# A nanobody against a RelE/ParE family toxin

The target was a type II toxin-antitoxin system RelE/ParE family toxin from Spirosomataceae.

Target sequence: MNQAKEVYWSALAKDTYADLLKYLLDNYPSEIAINLDEKVKNLINSLQYFDQLCPPSKVVKNYHKCVINKHNSLIYRINNNHIEIVAFIDNRSDFAY

Starting nanobody, numbered sequentially along the chain: EVQLLESGGGLVQPGGSLRLSCAASGRIYSIYLLAWFRQAPGKERELVSEIRRSGSTNYADSVKGRFTISRDNSKNTLYLQMNSLKPEDTAVYYCNALDKEDNDIHIYWGQGTLVTVSS

Structure prediction before any mutation:
Amino acid sequence: MNQAKEVYWSALAKDTYADLLKYLLDNYPSEIAINLDEKVKNLINSLQYFDQLCPPSKVVKNYHKCVINKHNSLIYRINNNHIEIVAFIDNRSDFAY
Amino acid sequence: EVQLLESGGGLVQPGGSLRLSCAASGRIYSIYLLAWFRQAPGKERELVSEIRRSGSTNYADSVKGRFTISRDNSKNTLYLQMNSLKPEDTAVYYCNALDKEDNDIHIYWGQGTLVTVSS
Repeated sequence: MNQAKEVYWSALAKDTYADLLKYLLDNYPSEIAINLDEKVKNLINSLQYFDQLCPPSKVVKNYHKCVINKHNSLIYRINNNHIEIVAFIDNRSDFAY
Repeated sequence: EVQLLESGGGLVQPGGSLRLSCAASGRIYSIYLLAWFRQAPGKERELVSEIRRSGSTNYADSVKGRFTISRDNSKNTLYLQMNSLKPEDTAVYYCNALDKEDNDIHIYWGQGTLVTVSS
């Protein structure tokens, strides 16, 4: 097993994730937000060991896009020996990644 | 830094009642929502009931009219009164808390308490 890379969250990632969770909690039973949070945590844990897990972005060099579900994706990049979580985006409203 | 401790589970016959408790301790900022989840063997975890800061409640269809969620803010304790229990209610019941710190939402789980409904 390879060594786990450290994970850092950008300010944008923290803000977009908080906004996503708040939106889900405001509009749905808590189960929806909680299941998403678990998927994200599991995905980030996998990224620490498999940094090419998700496809590269066709738009931004060194960015990767992980589809979390029908509506949301996680954007990350690999910077030397760490994973940087860049943003959480809506799959239908943002093609910049 | 929030710890949740469930209690009140046990073995009960169909038609019986149990009251689950969940004591919250540690550093609490602003509880947004408290909930009970359950997971039966071989099944996915499901929401049983939740209570929001506003006092608004929600229940799974399978427990409506039989289960009542409540909270005691003075004791930082969440309750689930379970009446008219059925074998399909057999599961590990988990306490869940969403605590809001500024823009961050922190999600905490208890270790669970087993409820067995069997004759």

All structures and binding effects described here were computed rather than measured.

## Step 1: L33I

Applied to the starting binder, L33I in CDR1 was predicted to benefit binding, and it was carried forward. Both side chains rested against target S30. Isoleucine branches closer to the backbone and may have fitted that spot better, but the contacts did not explain the gain.

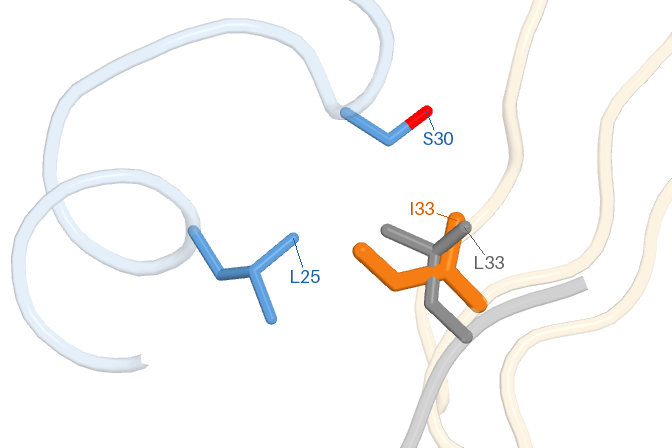
Binder replacement L33I near target L25 and S30, with the old side chain gray, the new one orange and target residues blue. Here and below, any dashes link polar atoms that lie close in one sampled model; only those that persist from model to model count as bonds in the text.

## Step 2: Y32M and E50Y

The Y32M and E50Y variant performed far worse in prediction than the best design so far. Binder Y32 in CDR1 had contacted target L25 and hydrogen-bonded to D26. Binder E50 in CDR2 had lain against target P29 and hydrogen-bonded to S30, including its backbone. The variant could not be placed reliably on the target, so its contacts were unknown, as was each replacement's share of the loss.

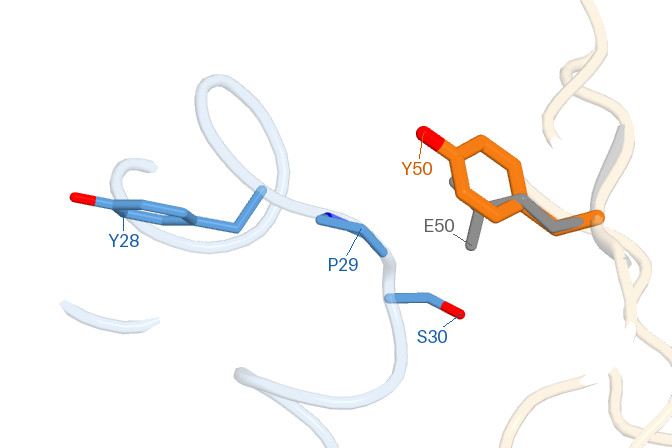
Binder E50Y near target Y28, P29 and S30, with the variant laid onto the earlier design's pose.

## Step 3: I28T and L98I

Together, I28T and L98I boosted modelled binding, and both were kept. Binder position 28 in CDR1 made no lasting target contact before or after. In CDR3, I98 retained the leucine's hydrophobic contacts with target L25 and I34. Nearby, binder K100 gained contact with target K22, and binder I105 with target L21 and K22. This suggested a better-seated CDR3, although neither replacement was tested alone.

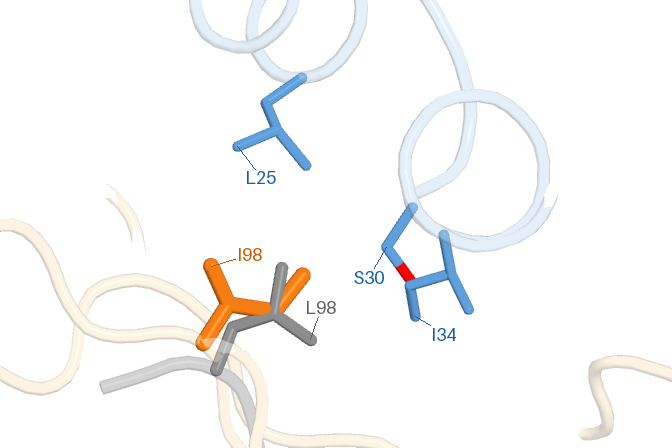
Binder L98I beside target L25, S30 and I34.

## Step 4: R52Y

With R52Y in CDR2, predicted affinity fell far below that of the best design so far. Binder R52 had hydrogen-bonded to the backbone of target L25 and Y28, where a helix gives way to a loop. Arginine's long reach and multiple donors suit exposed backbone carbonyls. Tyrosine only grazed target L25, Y28, P29 and S30, and a contact gained between binder W109 and target I34 did not compensate.

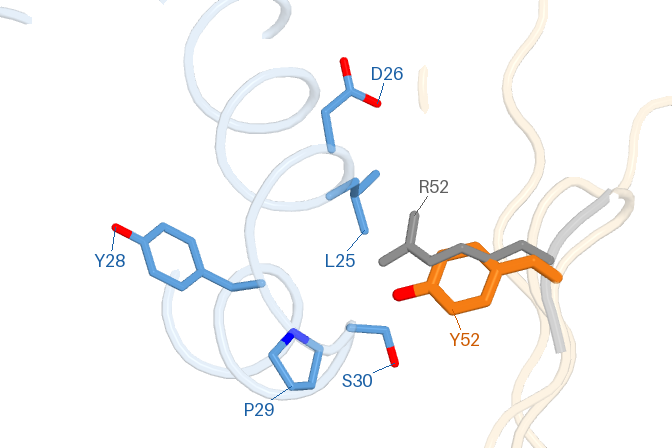
Binder R52Y near target L25, D26, Y28, P29 and S30.

## Step 5: E50N

The computed outcome of E50N was a large loss in target engagement. The shorter, neutral asparagine only brushed target S30, giving up the glutamate's hydrogen bonds and its contact with P29. Binder Y32, I33 and L47 also lost interactions, while binder N96, I107 and W109 gained some. Glutamate's reach and charged acceptor group probably helped hold this region in place.

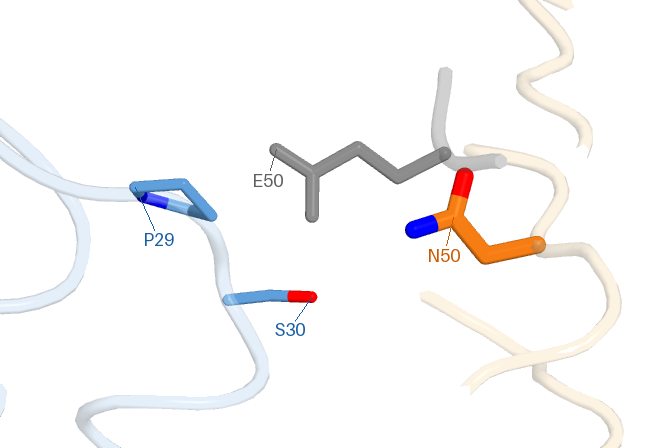
Binder E50N beside target P29 and S30.

## Step 6: Y29D and K100R

Y29D with K100R was predicted to be roughly neutral for binding, and the pair was not kept. Binder position 29 in CDR1 had no stable target contact in either form. Binder K100 had placed its positive charge near that of target K22. Arginine still touched K22 and added a salt bridge to target D26, but binder Y32 lost its hydrogen bond to D26, possibly offsetting the new pairing.

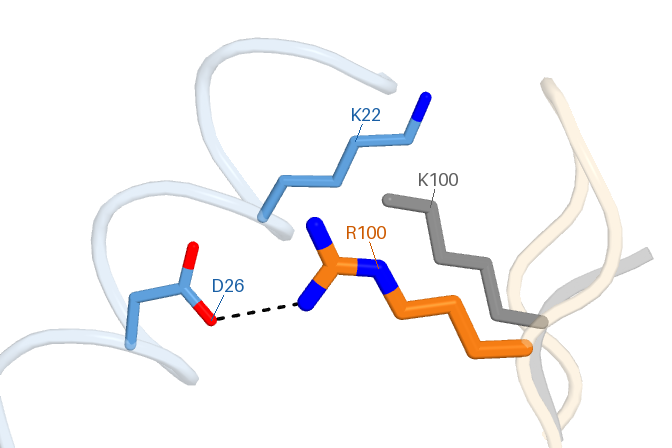
Binder K100R with target K22 and D26.

## Step 7: Y32K

The Y32K variant performed about on par with the best design so far in prediction and was set aside. The tyrosine's hydrogen bond to target D26 disappeared, and lysine formed no persistent contact despite its complementary charge. That hydrogen bond therefore seemed to contribute little.

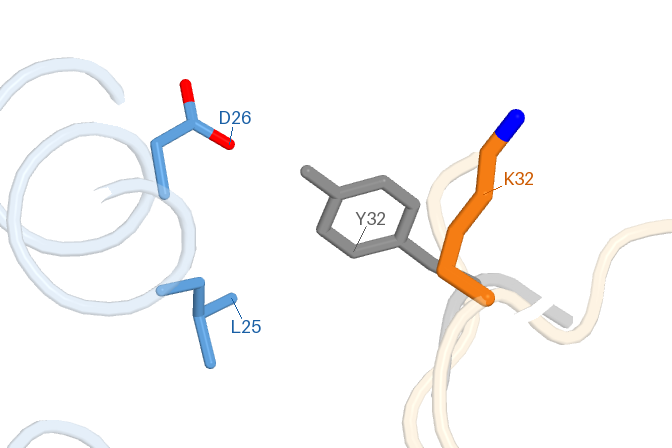
Binder Y32K near target L25 and D26.

## Step 8: R52G

In this binder, R52G sharply reduced modelled binding. Removing the side chain removed the hydrogen bonds to the backbone of target L25 and Y28, and glycine offered no stable contact instead. With both a large aromatic residue and the smallest residue faring poorly, the position appeared to need more than a particular size.

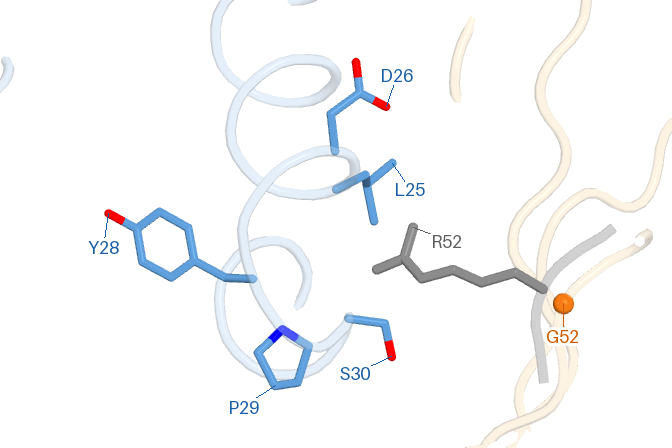
Binder R52G near target L25, D26, Y28, P29 and S30.

## Step 9: I98Q

With I98Q, predicted affinity dropped steeply relative to the best design so far. Glutamine still lay against target L25 and I34, and binder W109 gained contact with I34. The likely cost was chemical: an amide between two hydrophobic side chains gives up water without finding hydrogen-bond partners.

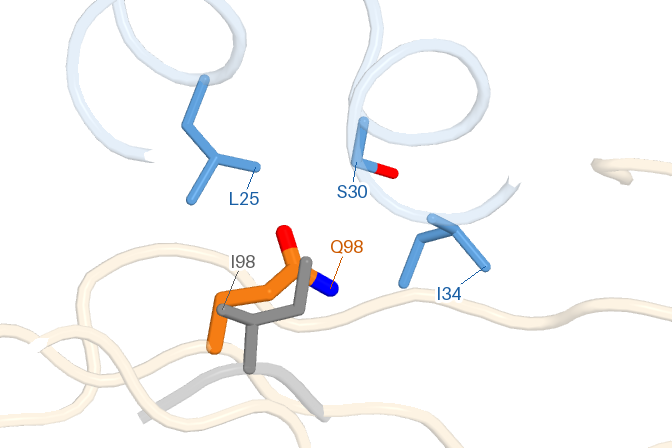
Binder I98Q beside target L25, S30 and I34.

## Step 10: D99T and K100I

The computed outcome of D99T with K100I was an improvement, and both CDR3 replacements were carried forward. Binder position 99 made no consistent target contact either way. I100 only skimmed target K22 and L25, but removed the positive charge beside K22. Binder N103 and I105 gained contact with target A18, while I105 lost target L25. Relief of repulsion was a plausible cause, though D99T may also have contributed.

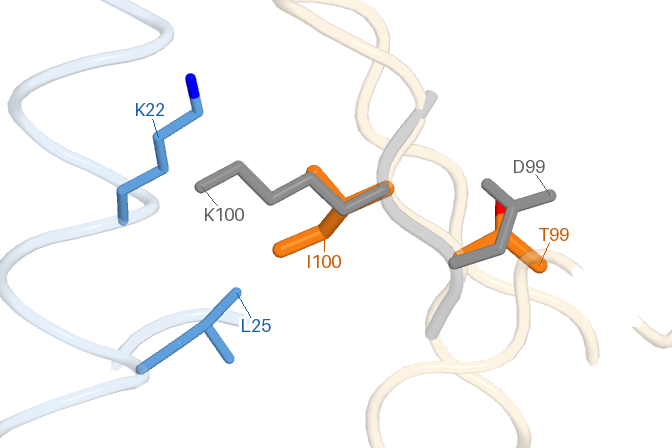
Binder K100I and D99T near target K22 and L25.

## Step 11: N58M and I105L

N58M with I105L was predicted to be strongly detrimental to binding. In CDR2, methionine turned a marginal contact with target P29 into a fuller one. In CDR3, leucine kept target L21 but exchanged A18 and K22 for A33 and D37. Binder Y32 and R45 lost hydrogen bonds to target D26 and N35, respectively, and binder E50 lost target P29. Either replacement could have caused the disturbance.

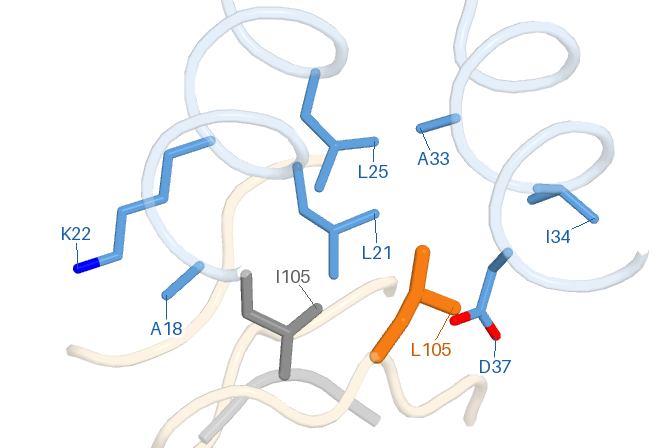
Binder I105L among target A18, L21, K22, L25, A33, I34 and D37.

## Step 12: Y32H and A35L

The Y32H and A35L variant performed far worse in prediction than the best design so far. The binder shifted on the target, and neither new CDR1 residue held a contact, whereas Y32 had bonded to target D26 and A35 had grazed target S30. Binder I33, L47 and E50 lost interactions with target S30, E31 and P29, respectively. Since position 32 had tolerated lysine, added bulk at 35 was the likelier cause.

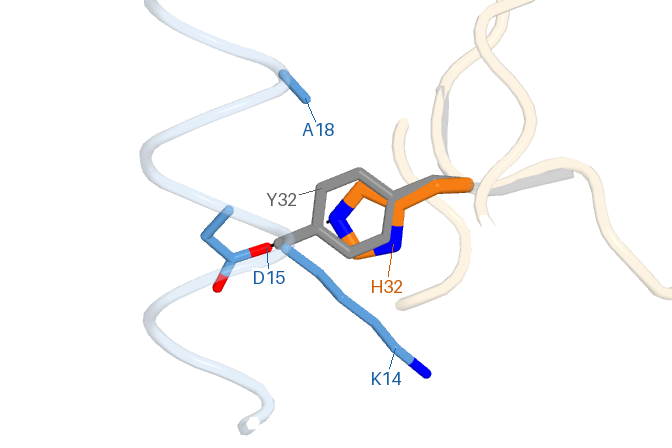
Binder Y32H with target K14, D15 and A18, the old binder laid onto the new pose.

## Step 13: R52K and I107N

Together, R52K and I107N greatly reduced modelled binding. Lysine hydrogen-bonded to the backbone of target L25, D26 and Y28, but the pose shifted. In CDR3, I107 had rested on target I34 and D37, whereas the polar asparagine hardly reached I34. Binder Y32 and I100 gained contacts, but framework F37 lost target E31 and I34, and framework R45 lost its bond to target N35. The two replacements' effects could not be separated.

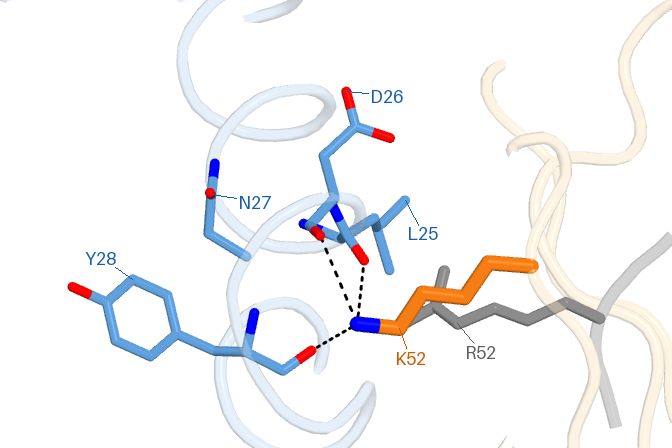
Binder R52K near target L25, D26, N27 and Y28.

## Step 14: R52Y and I100F

With R52Y and I100F, predicted affinity decreased greatly relative to the best design so far. This time tyrosine preserved the hydrogen bonds to the backbone of target L25 and Y28. Phenylalanine settled against target K22, but binder D102 and N103 lost their hydrogen bonds to it, and N103 lost target A18. R52Y had already been costly alone, so the role of I100F remained uncertain. Keeping the backbone bonds was evidently not enough.

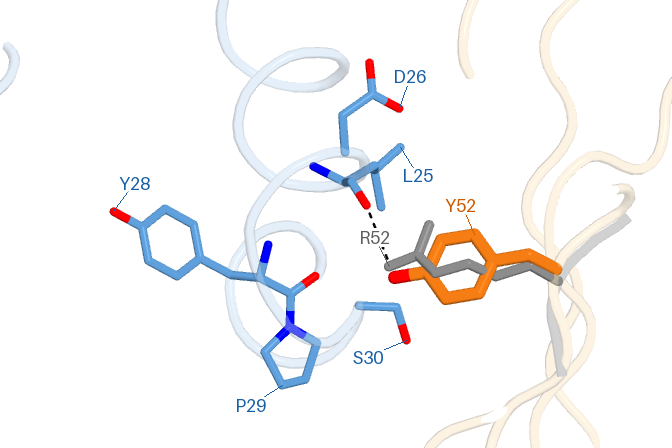
Binder R52Y with target L25, D26, Y28, P29 and S30.

## Step 15: Y32E and I100V

The computed outcome of Y32E with I100V was essentially no change, and neither was kept. Glutamate lost the tyrosine's bond to target D26 and made no regular contact. Valine, like isoleucine, lightly touched target K22 and L25. Position 32 had now tolerated either charge, and position 100 appeared to need little bulk.

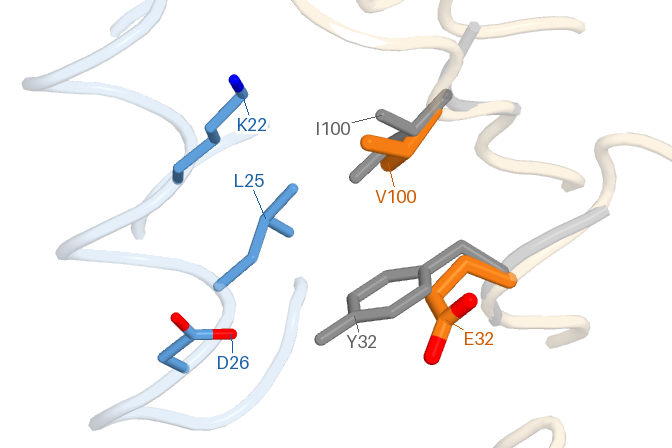
Binder I100V and Y32E near target K22, L25 and D26.

## Step 16: A35I

Applied to this binder, A35I was predicted to be highly detrimental. Isoleucine added only a glancing contact with target I34 to alanine's faint one with S30. Binder I33 lost target S30, binder E50 lost target P29, and binder L47 lost its backbone hydrogen bond to target E31. The same losses had accompanied A35L, suggesting that a larger side chain here pushed its neighbors off the target.

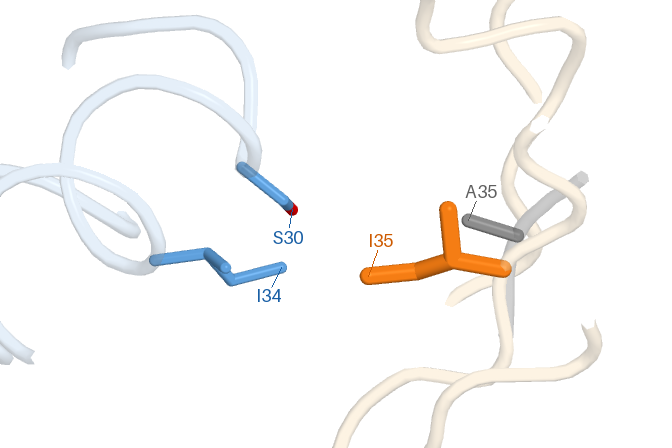
Binder A35I beside target S30 and I34.

## Step 17: E101D and I105V

The E101D and I105V variant roughly matched the best design so far in prediction and was not adopted. Binder position 101 in CDR3 had no enduring target contact either way. The shorter valine retained target L21 but lost A18 and K22. Binder D102 lost its backbone bond to target K22, and binder N103 lost target A18. These contacts appeared dispensable in this variant.

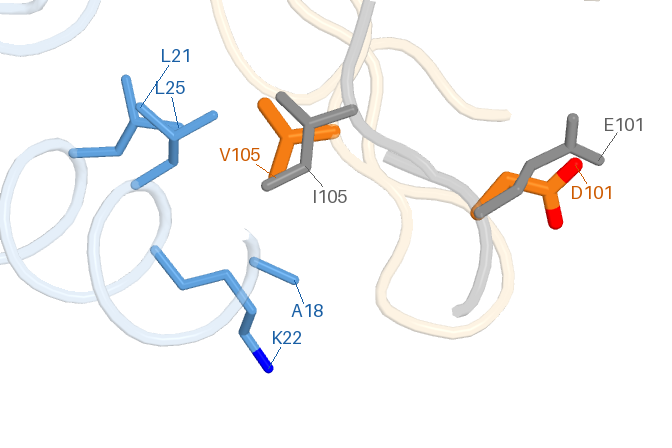
Binder I105V and E101D near target A18, L21, K22 and L25.

## What this target wants from a binder

The best design overall came from step 10 and carried I28T, L33I, L98I, D99T and K100I. It was predicted to bind far better than the starting design, with a confidently modelled interface.

Final sequence: EVQLLESGGGLVQPGGSLRLSCAASGRTYSIYILAWFRQAPGKERELVSEIRRSGSTNYADSVKGRFTISRDNSKNTLYLQMNSLKPEDTAVYYCNAITIEDNDIHIYWGQGTLVTVSS

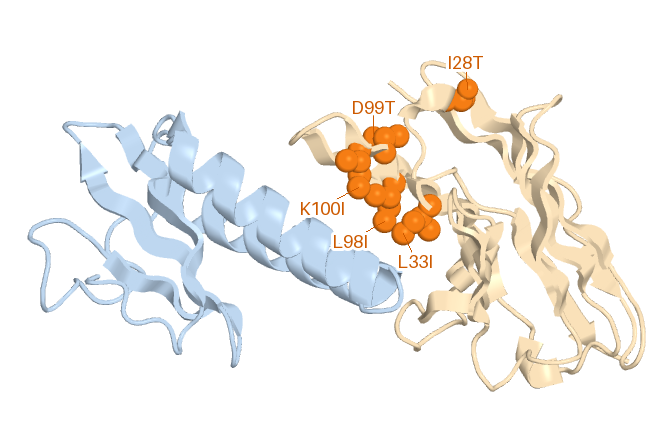
The final complex, with the target pale blue, the binder pale orange and the side chains that differ from the start as orange spheres.

The predictions favored polar anchors around the target's Y28–P29 loop: binder R52 for the backbone of target L25 and Y28, and binder E50 for target S30. Every variant that replaced either fared far worse. Next to target S30, they favored isoleucine at binder position 33 and a small residue at 35.

Against target L25 and I34, they favored a hydrophobic side chain at binder position 98, with isoleucine in the best design. Binder I107 and F37 also covered target I34, while binder R45 formed a salt bridge with target E38 and binder L47 contacted target E31, although none was varied alone. Near target K22, modest uncharged residues, isoleucine or valine, suited binder position 100. Both also served at binder position 105 against target L21. Binder position 32 was permissive.

The predictions argued against bulk at binder position 35, a polar amide at 98, and giving up E50 or R52. An added salt bridge or a fuller local contact did not ensure better predicted binding when neighboring interactions were lost.